The target is a bacterial type II toxin-antitoxin system toxin of the RelE/ParE family.

Target sequence: MERLPKVVHNRISNRILSLENNPRPKGAKKLSARDEYRLRVGNYRILYTVSDSESAVTIIAVGHRREVYR

Starting nanobody, numbered sequentially like the target: QVQLQESGGGLVQAGGSLRLSCAASEHTRIAGPMGWFRQAPGKEREFVAAITLNSRWRYYADSVKGRFTISRDNAKRTQYLQMSSLKPEDTAVYYCAAVRDTYTTDPDNVELYWGQGTQVTVSS

In silico complex, binder last:
Amino acid sequence: MERLPKVVHNRISNRILSLENNPRPKGAKKLSARDEYRLRVGNYRILYTVSDSESAVTIIAVGHRREVYR
Amino acid sequence: QVQLQESGGGLVQAGGSLRLSCAASEHTRIAGPMGWFRQAPGKEREFVAAITLNSRWRYYADSVKGRFTISRDNAKRTQYLQMSSLKPEDTAVYYCAAVRDTYTTDPDNVELYWGQGTQVTVSS
Repeated sequence: MERLPKVVHNRISNRILSLENNPRPKGAKKLSARDEYRLRVGNYRILYTVSDSESAVTIIAVGHRREVYR
Repeated sequence: QVQLQESGGGLVQAGGSLRLSCAASEHTRIAGPMGWFRQAPGKEREFVAAITLNSRWRYYADSVKGRFTISRDNAKRTQYLQMSSLKPEDTAVYYCAAVRDTYTTDPDNVELYWGQGTQVTVSS
């Protein structure tokens, strides 16, 4: 994963912390091949999984849309 | 004025454990999620873990899932990061963060409080 610009780093940090009690916001896209979700932050993507049984989210990858495809 | 204060960092051997604490000052309103980020020398700051206000949901980076546990005690205005099975790769400055205001319409413009950081060093 390439290094992110500082301003993008701040936006991604804010977006992760803003998920609150809704790990599946309207902007998240479910990836049908796996129990994974993709969330956009500008030209960047956050790839994550959700475990409802554990009430836990795992952040798998963060990066530019050309580099974070699943 | 200090809004968030980290403690609990230090030097530990690989396989060891540490517990980080982050306390918000009495005058710092915390009305949303709190979490941890870390930065190793020469690397970008990365997300580690976060917990929602009511502790309903916990968020972890894949690299720490199963080894780190986040919790919070709202009465004490404090969150904790229990780190176990530590690896040299976990060596970094760990920063506490908290949502400054509850956002309503634009999550990309949420402002955060940040702590000053606490060093964690894991020796092999």

Every structure and binding outcome here is computed, and none is measured.

## Step 1: P33G, T52M, Y59L, P107G

When introduced into this binder, P33G, T52M, Y59L and P107G are predicted to impair binding. The glycines give up proline contacts with target L17 (CDR1) and R15 (CDR3). In CDR2, M52 and L59 lack the hydroxyls that hydrogen-bond to target N21 and the E20 backbone, although L59 reaches target I16. The losses cannot be weighed separately, and the starting nanobody remains the parent sequence.

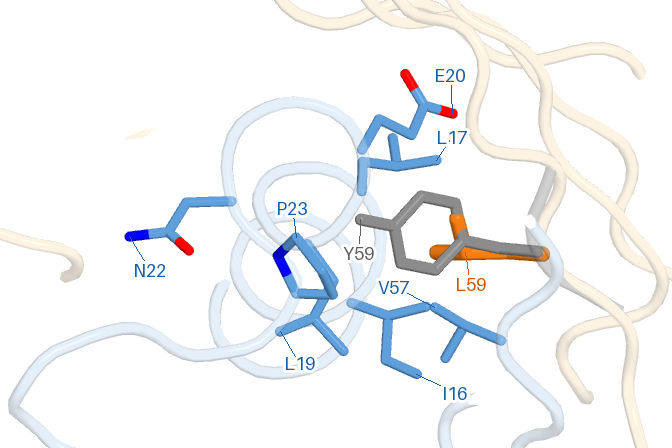
Y59L beside target I16, L19, E20 and V57, with the old side chain gray, the new one orange and the target's residues blue. The close-ups each come from a single predicted structure, whose polar contacts are dashed; the text goes by what most predictions agree on, which may be fewer bonds.

## Step 2: R58Q

On the matter of R58Q, predicted binding suffers. This CDR2 position pairs with target S55 and V57 through backbone hydrogen bonds, which glutamine preserves. Binder P33 and T52 lose contact with target E20. Removing a positive charge near target E54 may also matter, though no salt bridge is seen. R58 stays.

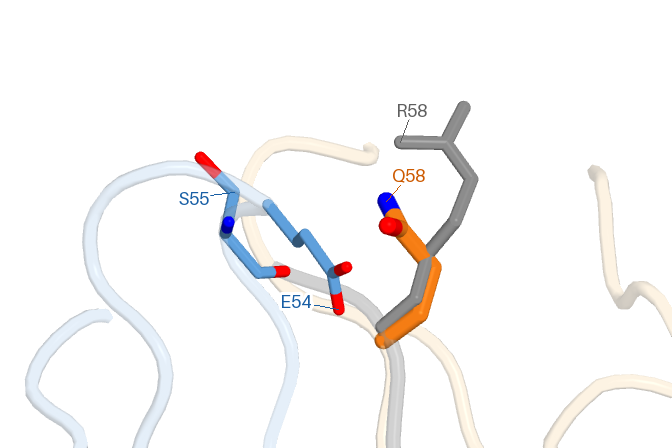
R58Q with target E54 and S55.

## Step 3: R56Y

Incorporating R56Y is expected to boost affinity. Arginine and tyrosine both only graze target N21 and S55, so this CDR2 position's own contacts do not explain the gain. In CDR3, binder D108 adds a salt bridge to target R15. Y56 enters the parent sequence.

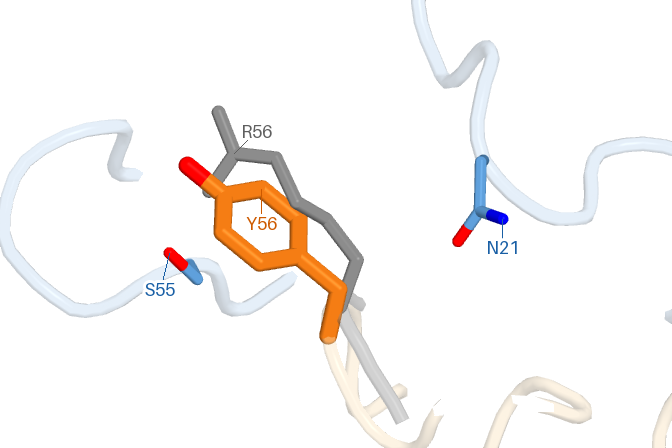
R56Y with target N21 and S55.

## Step 4: T52S, V110Y

In this binder, T52S with V110Y is predicted to impair binding severely. Serine keeps the contact with target E20 but loses threonine's packing and hydrogen bond with N21. In CDR3, Y110 retains the backbone hydrogen bond to target N14 and reaches S18. The N21 loss is a plausible cost here, but neither substitution is isolated. Both are dropped.

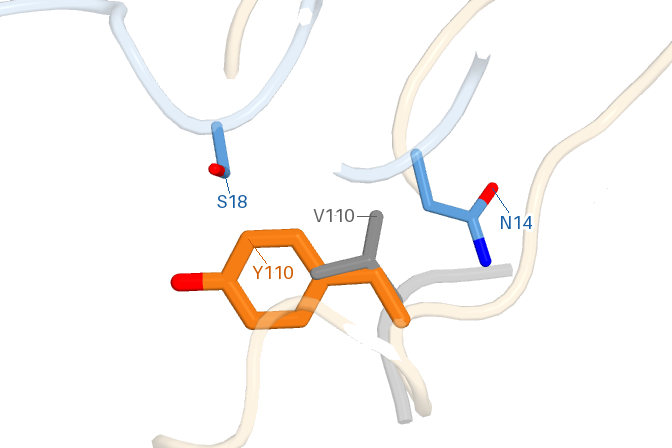
V110Y with target N14 and S18.

## Step 5: M34S, T52S

For M34S with T52S, predicted binding suffers badly. The model cannot place the nanobody reliably, so there are no new contacts to interpret. M34 in CDR1 has no persistent target contact in the parent sequence. It usually points into a nanobody's core, so serine may weaken support for the loops. Neither substitution is kept.

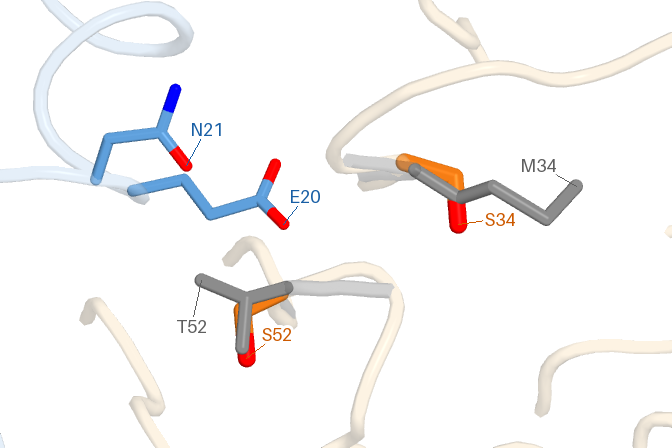
T52S and M34S with target E20 and N21.

## Step 6: M34S, Y59L

Incorporating M34S and Y59L is expected to reduce affinity sharply. Again, no dependable binding geometry emerges. Sharing M34S with the previous step casts suspicion on it, but leucine also removes the hydroxyl that binder Y59 offers to the target E20 backbone. The parent sequence is unchanged.

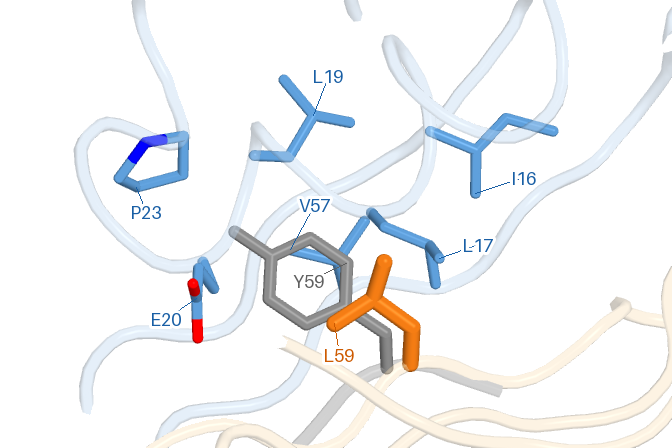
Y59L with target I16, L19, E20 and V57.

## Step 7: R58T, Y59L

When introduced together, R58T and Y59L are predicted to impair binding severely. T58 maintains the backbone pairing with target S55 and V57. L59 trades the hydrogen bond to target E20 for packing against I16 and E20. Binder T52 exchanges target N21 for a backbone hydrogen bond to E20, and framework R45 loses its hydrogen bond to target N10. The added packing apparently does not compensate, and the pair is dropped.

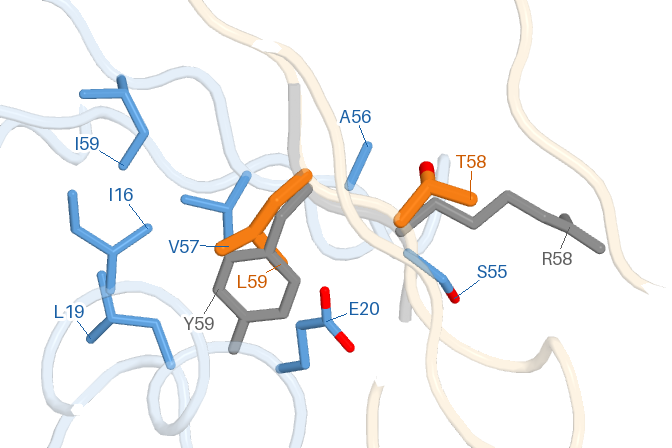
Y59L and R58T with target I16, L19, E20, S55 and V57.

## Step 8: A50G, Y59F, V99A, L112I

With A50G, Y59F, V99A and L112I, predicted binding suffers. Binder positions 50, 99 and 112 all let go of target L17, with I112 lying against S13 and N14 instead. F59 cannot hydrogen-bond to target E20, and binder T52 loses target N21. Binder Y103 picks up target N14, L17 and S18, perhaps partly replacing the lost cover over that helix. None of these substitutions is retained.

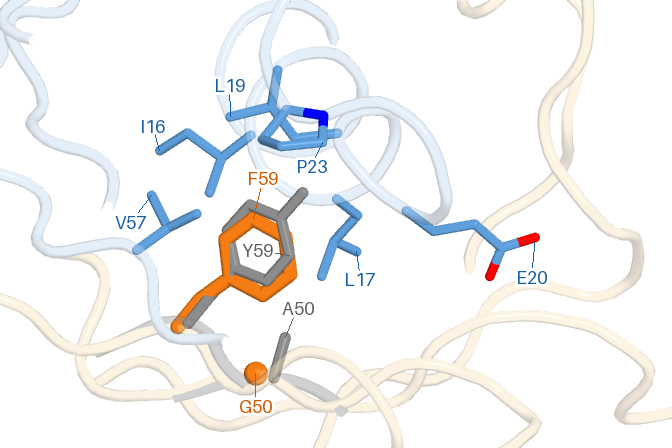
Y59F and A50G with target I16, L17, L19, E20 and V57.

## Step 9: Y59F

Incorporating Y59F alone is expected to reduce affinity sharply. The ring still rests against target L19 and V57, but the hydrogen bond to the E20 backbone disappears with the hydroxyl. Binder T52 and R45 also lose their hydrogen bonds to target N21 and N10. In this parent sequence, the hydroxyl appears to help position CDR2, so Y59 stays.

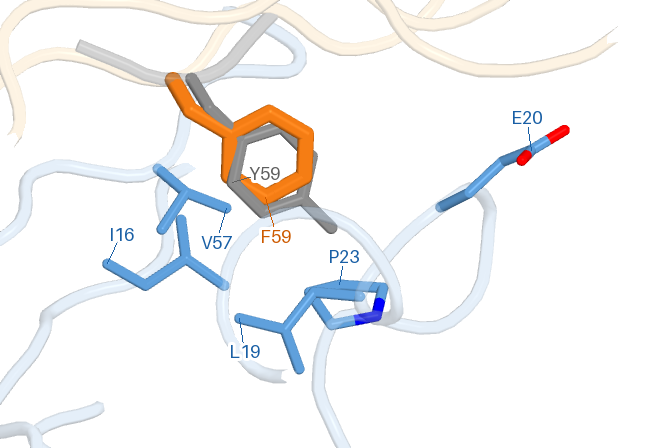
Y59F with target L19, E20 and V57.

## Step 10: R58T

When introduced by itself, R58T is predicted to impair binding. As with glutamine, the backbone pairing with target S55 and V57 survives, so local contacts explain little. Framework R45 loses its backbone hydrogen bond to target H9, while binder L112 and W114 gain contact with target S13, suggesting a small shift in docking. R58 is retained.

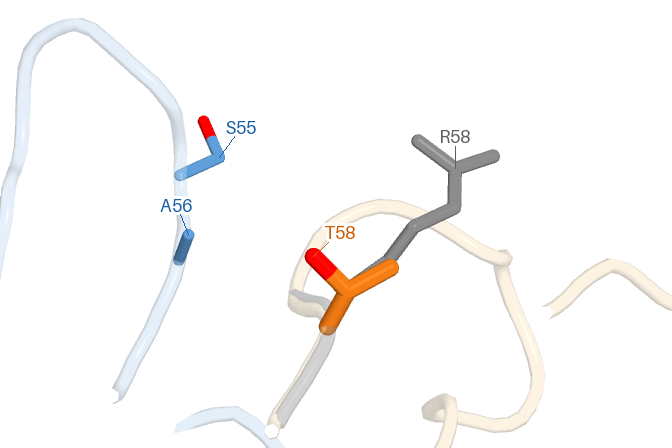
R58T with target S55 and A56.

## Step 11: Y56K, V110Y

On the matter of Y56K with V110Y, predicted binding improves. K56 remains at the fringe, near target N21 and S55. Y110 keeps the backbone hydrogen bond to target N14, lies against N14 and S18, and hydrogen-bonds to E20. Binder D108 also gains a backbone hydrogen bond to target N14. Tyrosine's reach and hydroxyl plausibly suit this polar surface, although its effect is not isolated. Both substitutions join the parent sequence.

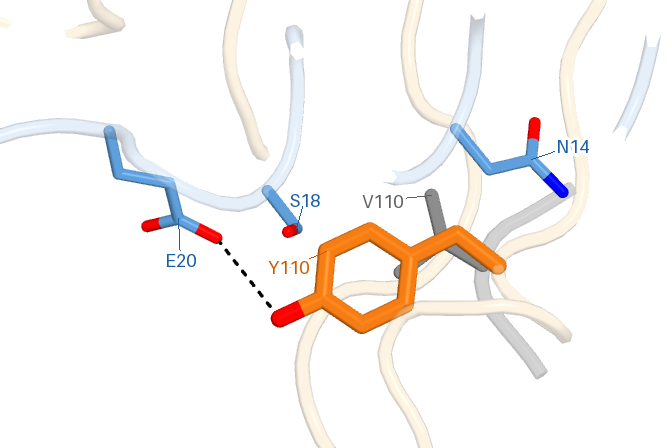
V110Y with target N14, S18 and E20.

## Step 12: M34S, Y59L

Incorporating M34S and Y59L into the updated parent sequence is expected to reduce affinity. Unlike in step 6, the complex can be interpreted. S34 only brushes target E20, and L59 gains target I16 while giving up the hydrogen bond to E20. In CDR3, V99 leaves target L17, and D108 loses its salt bridge to target R11 and its backbone bond to N14. The cost may therefore extend beyond the substituted loops. The pair is discarded.

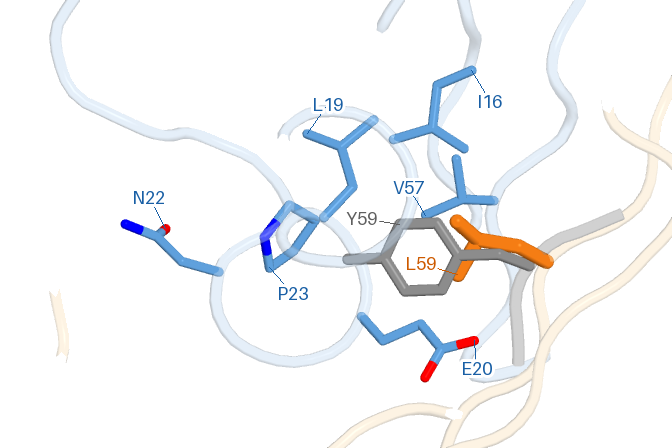
Y59L with target I16, L19, E20 and V57.

## Step 13: T52S, R58T, Y59L, V99R

When introduced into this binder, T52S, R58T, Y59L and V99R are predicted to improve binding. S52 releases target N21, which binder T102 now contacts. T58 keeps the backbone pairing, and L59 sits against target I16, E20 and V57 without tyrosine's hydrogen bond. In CDR3, R99 replaces packing against target L17 with a hydrogen bond to S18.

The CDR2 substitutions have all appeared in losing variants, so context seems to matter. V99R is the newcomer, but it cannot be credited alone. All four are carried forward.

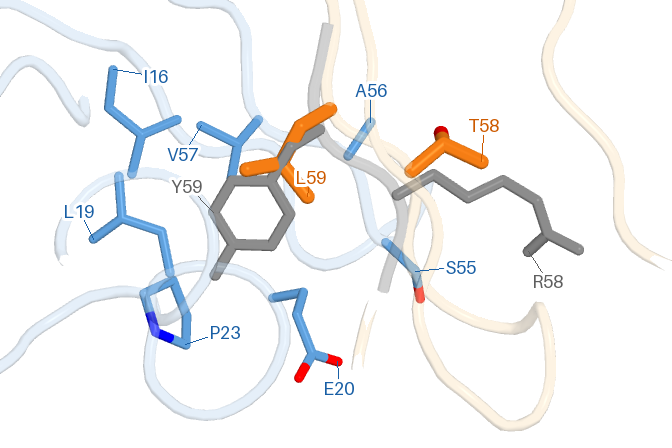
Y59L and R58T with target I16, E20, S55 and V57.

## Step 14: S52H

For S52H, predicted binding suffers. Histidine restores packing and a hydrogen bond with target N21 and adds a backbone hydrogen bond to E20, while binder T102 loses N21. The larger ring may compete with CDR3 for this site. Additional local bonds do not guarantee a better design, and S52 stays.

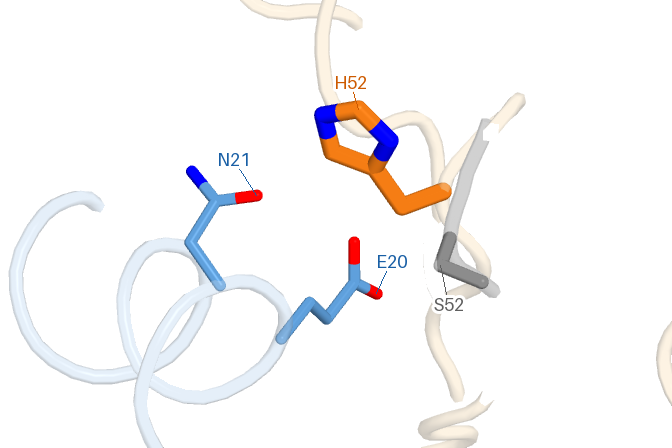
S52H with target E20 and N21.

## Step 15: S52E, Y103V, Y110V, L112F

Incorporating S52E, Y103V, Y110V and L112F is expected to reduce affinity sharply. E52 gains a backbone hydrogen bond to target E20 but brings a like charge beside it, which may be repulsive. V103 loses a marginal contact with target N21, and binder T102 also leaves that residue. V110 still meets target N14, and F112 still meets N14 and L17. The contacts hardly account for so large a drop, and the set is rejected.

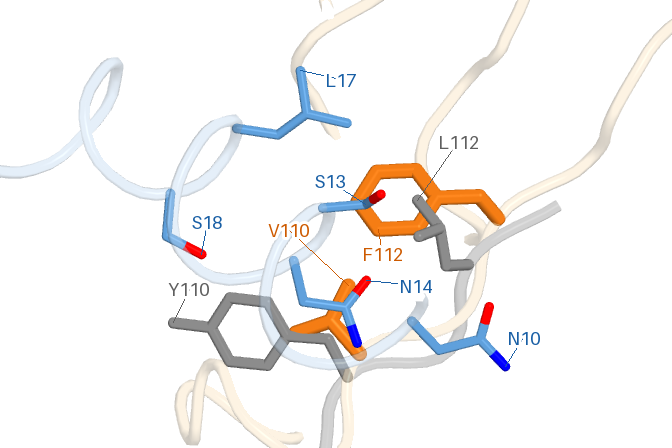
L112F and Y110V with target S13, N14, L17 and S18.

## Step 16: D108Y, N109Y

Introduced into CDR3, D108Y and N109Y are predicted to impair binding. Y108 lies against target R15 but cannot replace aspartate's salt bridges to R11 and R15, the likeliest cost. Y109 loses asparagine's faint contact with target N14. Binder R99 and T102 also disengage from target S18 and N21. The parent sequence stands.

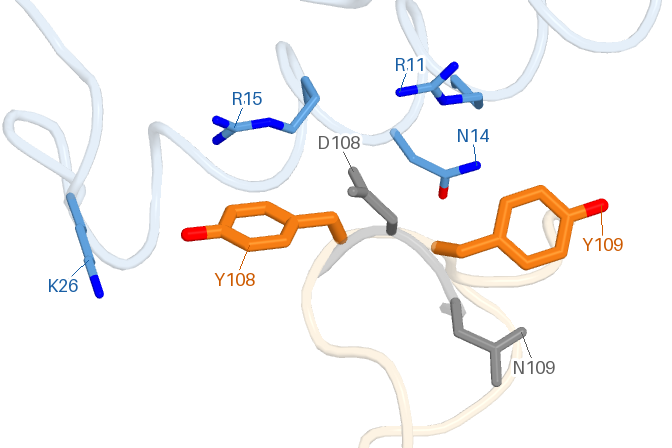
D108Y and N109Y with target R11, N14 and R15.

## Step 17: A97R

On the matter of A97R, predicted binding suffers badly. Alanine, at the base of CDR3, has no persistent target contact. Arginine reaches a hydrogen bond with target S13, while binder T102 loses target N21. The contacts alone do not explain the size of the penalty, but a bulky charged side chain may disturb the loop's base. A97 stays.

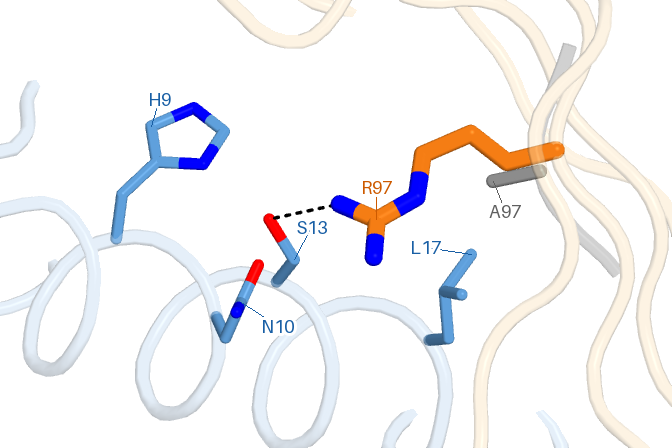
A97R with target H9, N10, S13 and L17.

## The resulting design

The best design comes from step 13 and differs from the start by T52S, R56K, R58T, Y59L, V99R and V110Y. It is predicted to bind far better than the starting nanobody, with a confidently modelled interface.

Final sequence: QVQLQESGGGLVQAGGSLRLSCAASEHTRIAGPMGWFRQAPGKEREFVAAISLNSKWTLYADSVKGRFTISRDNAKRTQYLQMSSLKPEDTAVYYCAARRDTYTTDPDNYELYWGQGTQVTVSS

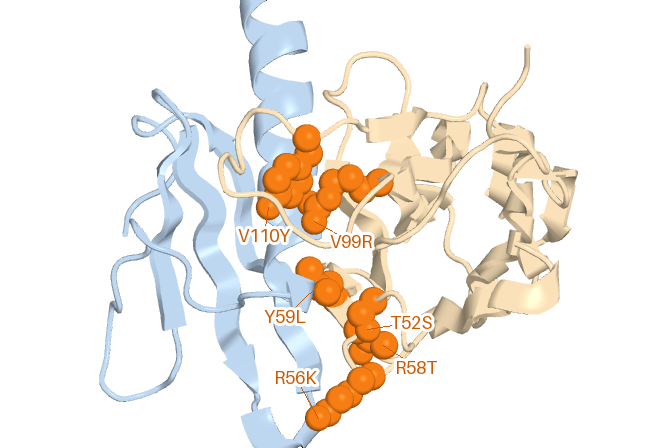
The whole final complex, with the target pale blue, the binder pale orange and side chains that differ from the start as orange spheres.

## What this target wants

The predictions favor a binder that pairs with the target's S55 to I59 strand and covers the neighboring helix. Binder T58, Y60 and D62 supply the backbone hydrogen bonds, while aromatic W57 spans target E20, P23, V50 and the strand. Binder P33, F37, F47, L59 and L112 provide nonpolar cover for target I16 and L17. The aromatic residues among these, along with W57, Y60 and D62, are never varied, so their importance is inferred from contacts.

Along the helix, the models favor an acidic residue at binder position 108, facing target R11 and R15. The best combination also has R99 hydrogen-bonding to target S18, Y110 against N14, T102 against N21, and a small polar residue at 52 beside E20.

The predictions argue against histidine at binder position 52 and arginine at 97 and, less directly, against glutamate at 52, serine at 34 and glycines at the contacting prolines. At 59, simply deleting tyrosine's hydroxyl is costly. S52, T58 and L59 are favored only together, in a binder that also carries K56, R99 and Y110, so they should not be assumed to help individually.